# Designing a nanobody against plasmid maintenance system killer

The target was the bacterial protein plasmid maintenance system killer.

Target sequence: MTEECVVRFEFKKKKIEALYTEEKNAHKYPDVVVDNFFDIMSVIDAAENEQELYPLKGLRFEKLSGRRGKEGQSSLRLNNQWRLIVVIKKDAQGKYILIIDIEDYH

Starting nanobody, numbered sequentially: QLQLVESGGGLVQAGGSMRLSCAASRNIINLIFGWHRQAPGKQRELVAKIFKIRTKYADSVKGRFTISRDNTKNTVYLQMNSLKVEDTAVYYCAAYDFRTNEAYWGQGTQVTVSS

Backbone model:
């Protein structure tokens, strides 16, 4: 029986990790942003690998410009103003998604 | 394309129960579903949302309403208990697809709660 493969993800910052795992710190963001964060995390959690995320038009998975993009940072859309910042990383087990932060992009 | 058809609305006395159904025209396993409502003269508001195993409810309905889904029947339900007159509204089923960034709405079903 083939086990179902899902992409690994990790959190860089405790604040965002606690939001996902314990639903703490939600008051630090608009309600719609928190709701959309959980929707996006559910999409990530169900993905077999990071390549399944790129064609999903609703995520608007985009490499950041300039230095941040050269360092591998990308954004996923939470709404018109807010973004989820991620990096695709690689270790001995293969590729994984590092969740960096939720950012306000006015 | 995705079509959504609501059913199950009608007239019910306060304190009563009612179940709404939303039948989808195709597989719904990867869609976000929501029930919204709009009372006369009011803005449409989210009542309940379900995506995968996660649910969310408006504060005004917590503990009284339950959203659920049956992927084998491509149907989403809203069980409404302990109904109040202020629950009177047109209830709309909505879906969102991350793959296409498209939102879909049903035509709505009237729920009227009499005292």
């Amino acid at each position: 029986m083939t086990e179902e493969c899902v992409v690994r993800f990790e959190f860089k910052k405790k604040k965002i990790e606690a939001l996902y795992t314990e639903e703490k710190n939600a008051h630090k963001y608009p309600d719609v942003v928190v709701d959309n964060f959980f929707d996006i995390m559910s999409v990530i959690d169900a993905a077999e690998n990071e390549q399944e995320l790129y064609p999903l038009k609703g995520l608007r998975f985009e490499k950041l410009s300039g230095r941040r993009g050269k360092e591998g940072q990308s954004s996923l859309r939470l709404n018109n103003q807010w973004r989820l910042i991620v990096v695709i990383k690689k270790d001995a087990q293969g590729k994984y998604i590092l969740i960096i932060d939720i950012e306000d992009y006015h | 394309q995705l079509q959504l058809v609501e059913s199950g609305g009608g007239l019910v006395q306060a304190g009563g129960s009612m179940r709404l159904s939303c039948a989808a025209s195709r597989n719904i396993i990867n869609l976000i579903f929501g029930w919204h409502r709009q009372a006369p003269g009011k803005q449409r508001e989210l009542v309940a949302k379900i995506f995968k195993i996660r649910t969310k409810y408006a504060d005004s309905v917590k503990g009284r309403f339950t959203i659920s889904r049956d992927n084998t029947k491509n149907t989403v339900y809203l069980q409404m208990n302990s109904l109040k007159v202020e629950d009177t509204a047109v209830y709309y089923c909505a879906a969102y697809d991350f793959r296409t960034n498209e939102a879909y709405w049903g035509q709505g079903t009237q729920v009227t709660v009499s005292s």

Every structure was computed, and every outcome was inferred from those models rather than measured.

## Trial 1: Ile32Val

Ile32, in the binder's CDR1, rested against target Asp39. With valine there, predicted affinity was much lower, and no reliable complex was modelled. Sensitivity to a single methylene group suggested a close fit, and isoleucine was kept.

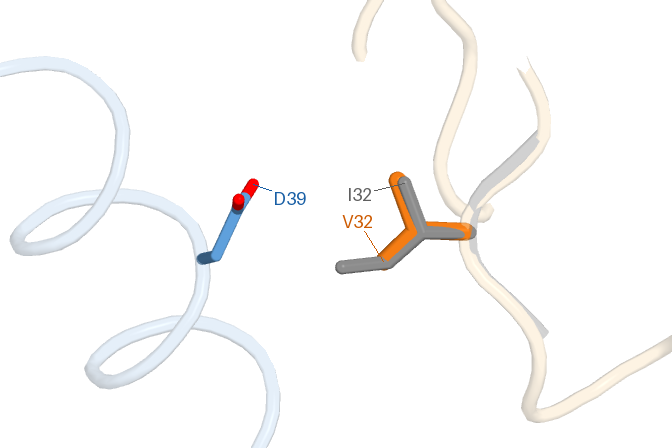
Ile32Val beside target Asp39 in the earlier pose, with the old side chain gray, the new one orange and target residues blue. In every panel, a dashed line is a polar contact in that particular model; the description keeps to bonds found in a majority of the models.

## Trial 2: Ile32Tyr

The same isoleucine beside target Asp39 became tyrosine. Predicted affinity decreased sharply from that of the starting design, leaving the binding mode uncertain. The aromatic ring was probably too bulky for a space that suited isoleucine.

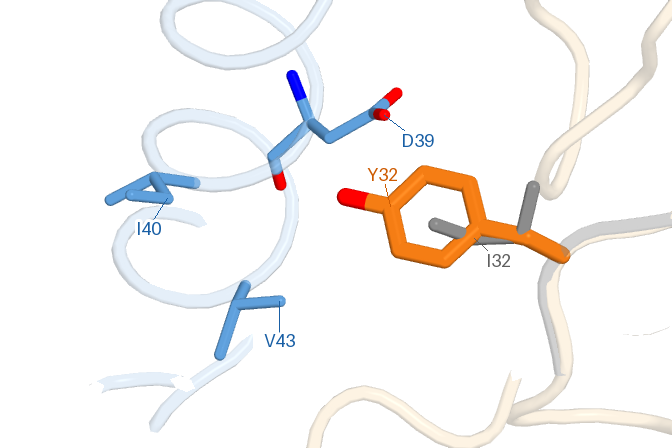
Ile32Tyr in the earlier pose, near target Asp39, Ile40 and Val43.

## Trial 3: Phe98Met

Phe98 in CDR3 contacted target Asp39, Ile40, Val43, Gly58 and Leu59, and formed backbone hydrogen bonds with target Lys57 and Gly58. Methionine gave far lower predicted affinity and no convincing placement. Although hydrophobic, its flexible chain apparently could not replace a broad, rigid ring.

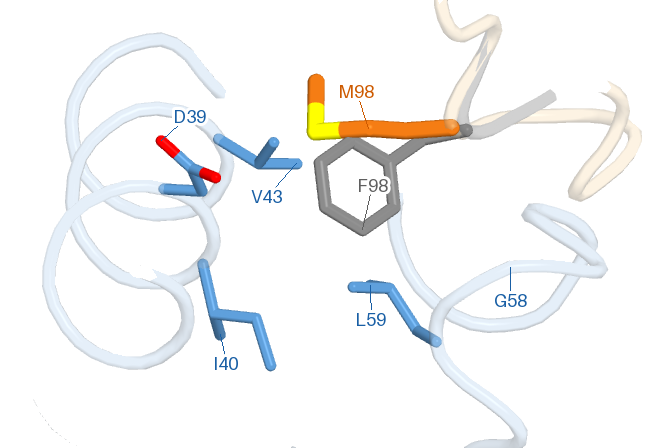
Phe98Met in the earlier pose, among target Asp39, Ile40, Val43, Gly58 and Leu59.

## Trial 4: Lys56Gln

Lys56 in CDR2, which only grazed target Asp31 and Asp35, became glutamine. Predicted affinity decreased greatly, and the nanobody could not be positioned reliably. Even with little direct contact, a positive charge may have mattered near these acidic residues.

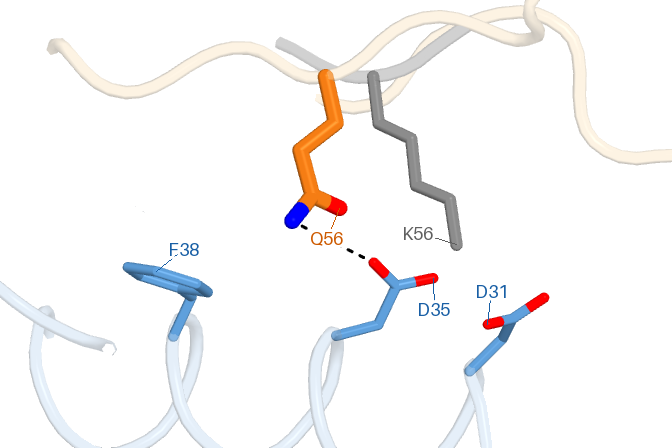
Lys56Gln near target Asp31, Asp35 and Phe38.

## Trial 5: Ile32Asn + Lys49Asn

Asparagine replaced both Ile32, next to target Asp39, and CDR2 Lys49, which formed salt bridges with target Asp35 and Asp39. The pair had much lower predicted affinity and no dependable bound structure. Lost packing, lost charge or both could have been responsible. The starting nanobody remained the best design so far.

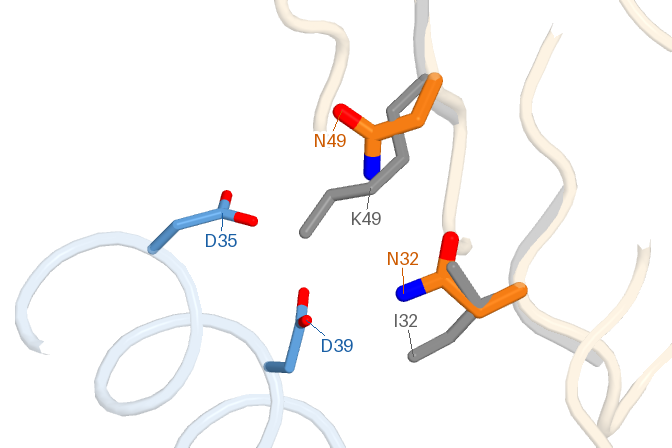
Ile32Asn + Lys49Asn in the earlier pose, beside target Asp35 and Asp39.

## Trial 6: Lys56Arg

Binder Lys56, at the fringe of target Asp31 and Asp35, became arginine. Predicted affinity increased greatly. Arg56 formed salt bridges with target Asp35 and Asp39, hydrogen-bonded to the Asp35 backbone and lay against Phe38. Its guanidinium group probably supplied reach and hydrogen bonds while preserving the charge that glutamine had lacked.

Nearby binder contacts also shifted. Arg54 left target Glu23 and Phe38 for Ser42 and Asp45, while Lys49 gained packing against target Asp39 and Phe51 lost it. Lys56Arg was carried forward.

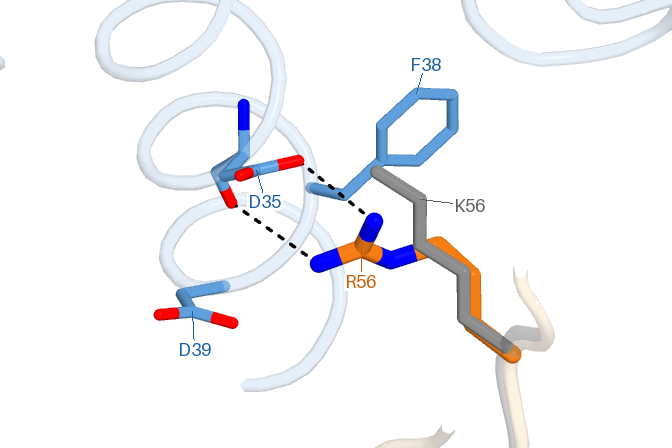
Lys56Arg beside target Asp35, Phe38 and Asp39, with the old binder superimposed on the new pose.

## Trial 7: Ala103Glu

Ala103 in CDR3, which had no consistent target contact, became glutamate. Predicted affinity was essentially unchanged from the best design so far. Glutamate found no steady partner either, which likely explained the result, and it was not retained.

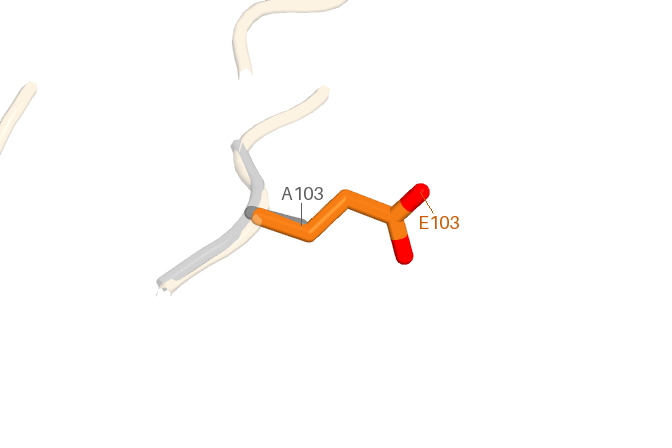
Ala103Glu, with no target residue close enough to show.

## Trial 8: Lys49Phe + Phe98Ser

These mutations changed Lys49, salt-bridged to target Asp39, and Phe98, nestled among target Asp39, Ile40, Val43, Leu56, Gly58 and Leu59. A large decrease in predicted affinity followed, without a credible complex. Removing a charge pair and an aromatic anchor were both plausible causes, but their effects could not be separated.

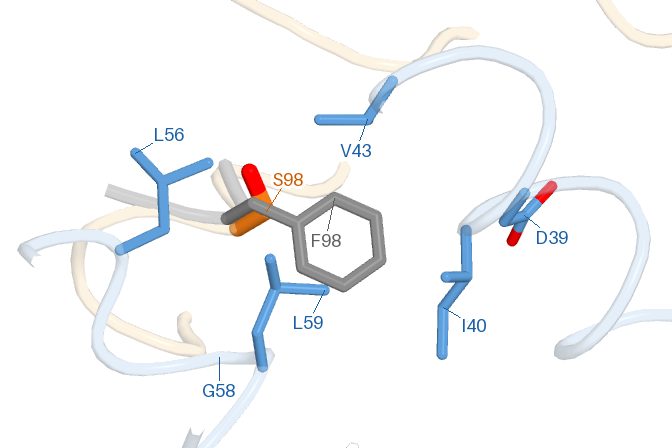
Phe98Ser in the earlier pose, with target residues including Ile40, Val43, Leu56 and Leu59.

## Trial 9: Ile32Arg + Tyr96Ser

Arginine replaced Ile32 beside target Asp39, and serine replaced CDR3 Tyr96, which brushed target Gly58. Predicted affinity was far lower, and the interface was unresolved. Despite its complementary charge, arginine may have fitted poorly, or Tyr96 may have supported the CDR3 loop. Neither mutation was kept.

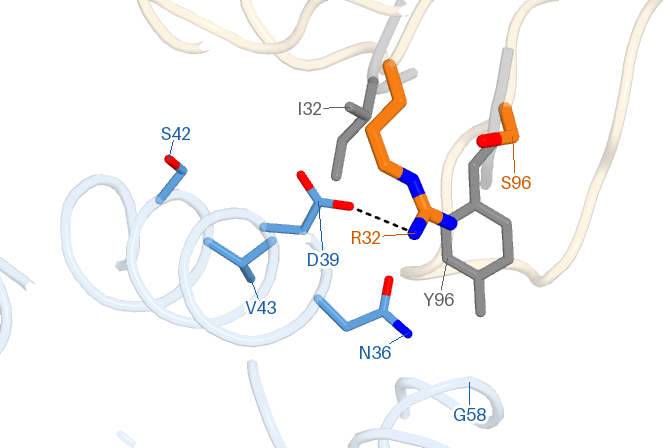
Ile32Arg + Tyr96Ser near target Asn36, Asp39, Ser42, Val43 and Gly58.

## Trial 10: Phe51Tyr + Arg54Asn

In CDR2, Phe51 touched target Ser42, Val43 and Ala46, while Arg54 contacted target Ser42, hydrogen-bonded to Tyr20 and formed a salt bridge with Asp45. Changing them to tyrosine and asparagine increased predicted affinity.

Tyr51 kept the same three neighbours. Asn54 lay against target Ser42 and hydrogen-bonded to its backbone and to Asp45. A short amide may have suited this helix while the ring preserved packing, although neither mutation could be credited alone. Both were carried forward.

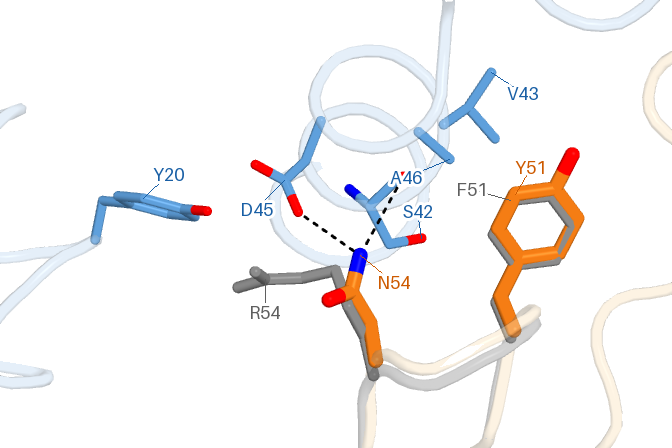
Phe51Tyr + Arg54Asn with target Tyr20, Ser42, Val43, Asp45 and Ala46.

## Trial 11: Tyr51Phe + Arg99Thr

Tyr51, against target Ser42, Val43 and Ala46, reverted to phenylalanine, and CDR3 Arg99, against target Leu56, became threonine. Predicted affinity was lower than for the best design so far. Phe51 retained the ring's contacts, whereas Thr99 lost the packing and made a backbone hydrogen bond with target Lys57. Either the missing tyrosine hydroxyl or the loss of arginine's long side chain could have accounted for the decrease.

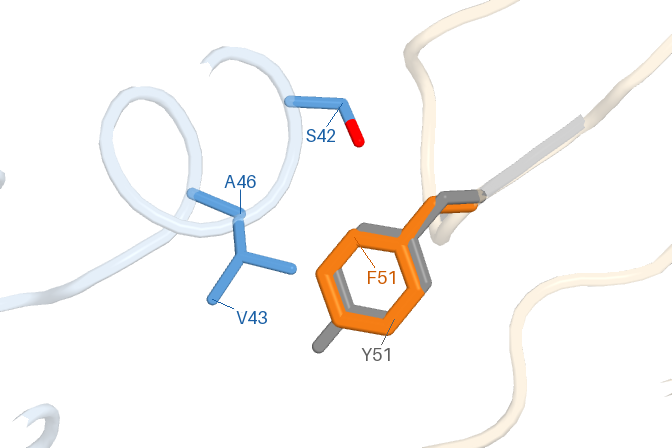
Tyr51Phe against target Ser42, Val43 and Ala46.

## Trial 12: Asn101Ile

Asn101 in CDR3, which lay against target Lys57 and Gly58, became isoleucine. This decreased predicted affinity substantially. Ile101 touched the same residues, but binder Phe98 lost contact with target Leu56. A branched hydrophobic group may have suited this polar site poorly and disturbed the nearby ring.

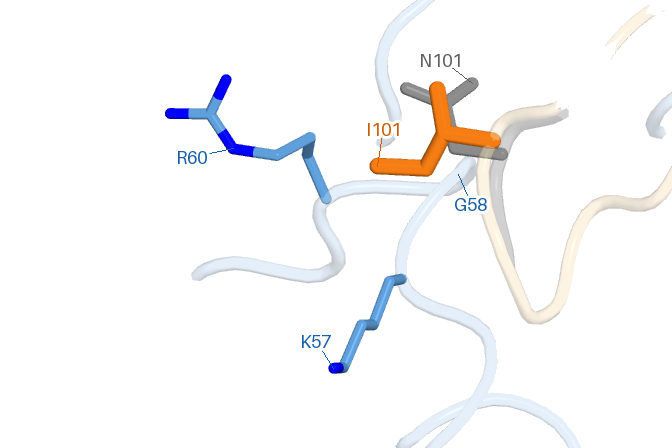
Asn101Ile near target Lys57, Gly58 and Arg60.

## Trial 13: Asn54Gly + Phe98Leu

Glycine replaced Asn54, hydrogen-bonded to target Ser42 and Asp45, and leucine replaced Phe98 in the patch around target Ile40, Val43 and Leu59. Predicted affinity was much lower, with no trustworthy bound arrangement. This was consistent with a need for the Phe98 ring, though losing the asparagine's hydrogen bonds may have contributed.

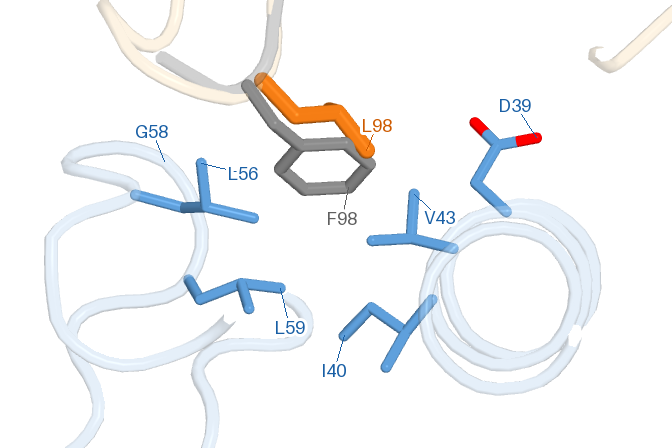
Phe98Leu in the earlier pose, with target residues including Ile40, Val43, Leu56 and Leu59.

## Trial 14: Tyr51Gly

Binder Tyr51, covering target Ser42, Val43 and Ala46, became glycine. Predicted affinity decreased steeply, and no clear binding mode emerged. Both phenylalanine and tyrosine had supported a complex, so packing by a ring here appeared important.

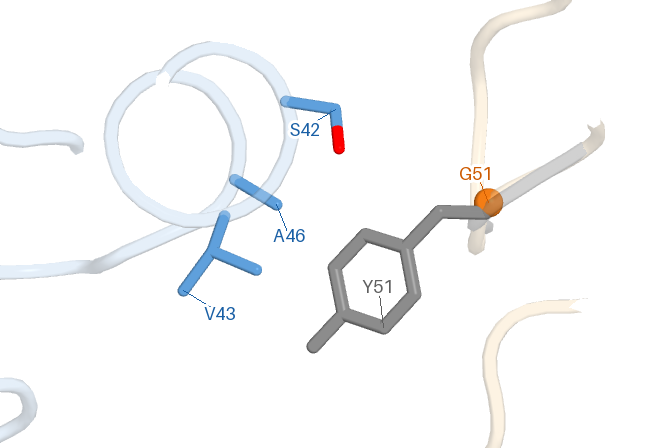
Tyr51Gly in the earlier pose, facing target Ser42, Val43 and Ala46.

## Trial 15: Asn101Asp

Binder Asn101, alongside target Lys57 and Gly58, became aspartate. Predicted affinity was higher. The contacts were unchanged and did not explain the gain. Unlike isoleucine, aspartate preserved the size and polar character of asparagine, and its charge may have attracted target Lys57 and nearby Arg60. The mutation was carried forward.

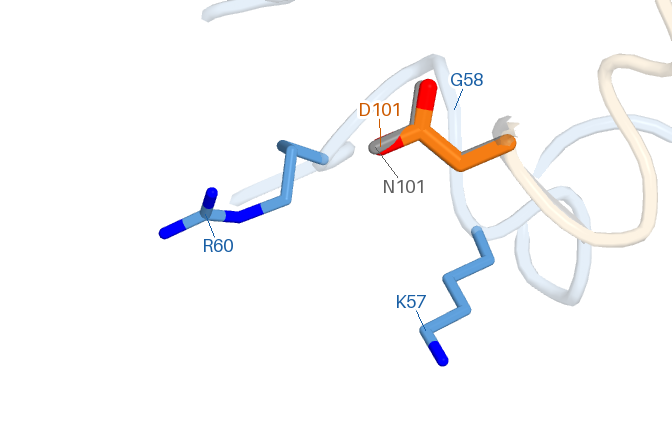
Asn101Asp near target Lys57, Gly58 and Arg60.

## Trial 16: Ile53Thr + Asn54Arg

Threonine replaced CDR2 Ile53, which lacked a steady target contact, and arginine replaced Asn54, which touched target Ser42 and hydrogen-bonded to Asp45. Predicted affinity stayed about the same, and the pair was not adopted.

Thr53 also lacked a partner. Arg54 formed salt bridges with target Glu4 and Asp45, hydrogen-bonded to the Asp45 backbone and contacted Ser42 and Ala46. The cost of ordering and desolvating a long, charged side chain may have offset these additions.

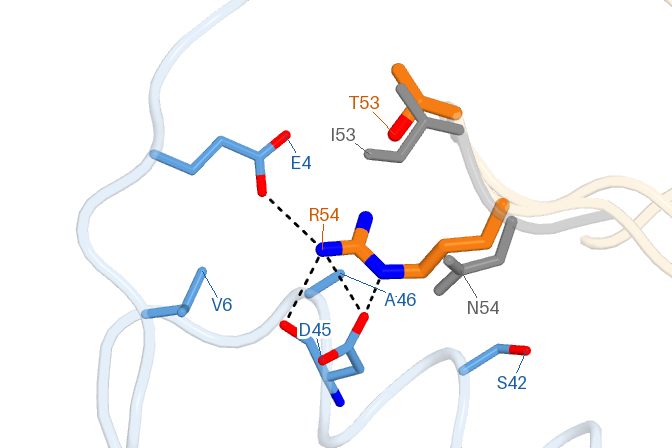
Ile53Thr + Asn54Arg with target Glu4, Val6, Ser42, Asp45 and Ala46.

## The final design and the target's preferences

The best design overall carried Phe51Tyr + Arg54Asn + Lys56Arg + Asn101Asp. Its interface was modelled with confidence, and its predicted affinity was far higher than that of the starting nanobody.

Final sequence: QLQLVESGGGLVQAGGSMRLSCAASRNIINLIFGWHRQAPGKQRELVAKIYKINTRYADSVKGRFTISRDNTKNTVYLQMNSLKVEDTAVYYCAAYDFRTDEAYWGQGTQVTVSS

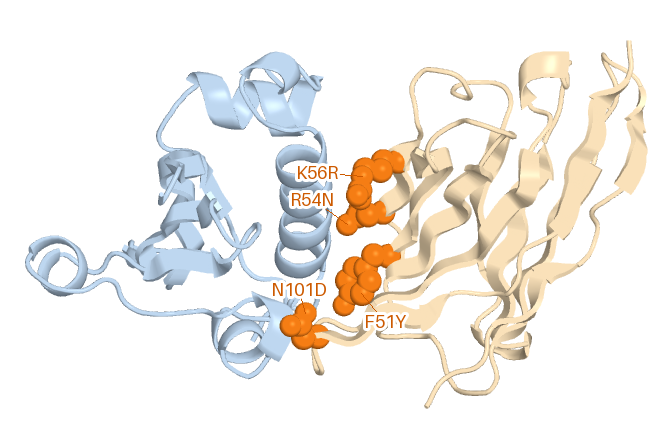
The final complex, with the target pale blue, the binder pale orange and side chains that differ from the start as orange spheres.

The predictions favored positive charge opposite target Asp35 and Asp39, supplied by binder Lys49 and Arg56, with Ile32 fitted closely against the latter aspartate. They also favored two aromatic rings: Phe98 among target Ile40, Val43, Leu56 and Leu59, and Tyr51 across target Ser42, Val43 and Ala46. Around this core, aspartate was preferred at binder position 101, beside target Lys57, while position 54 accommodated either asparagine or arginine as a partner for target Asp45.

The changes to avoid were shrinking or enlarging binder Ile32, neutralizing position 56, removing either ring and placing a branched hydrophobic residue at position 101. Replacing Lys49, Tyr96 or Arg99 also accompanied lower predicted affinity, but each was tested only alongside another mutation, so its individual importance remained uncertain.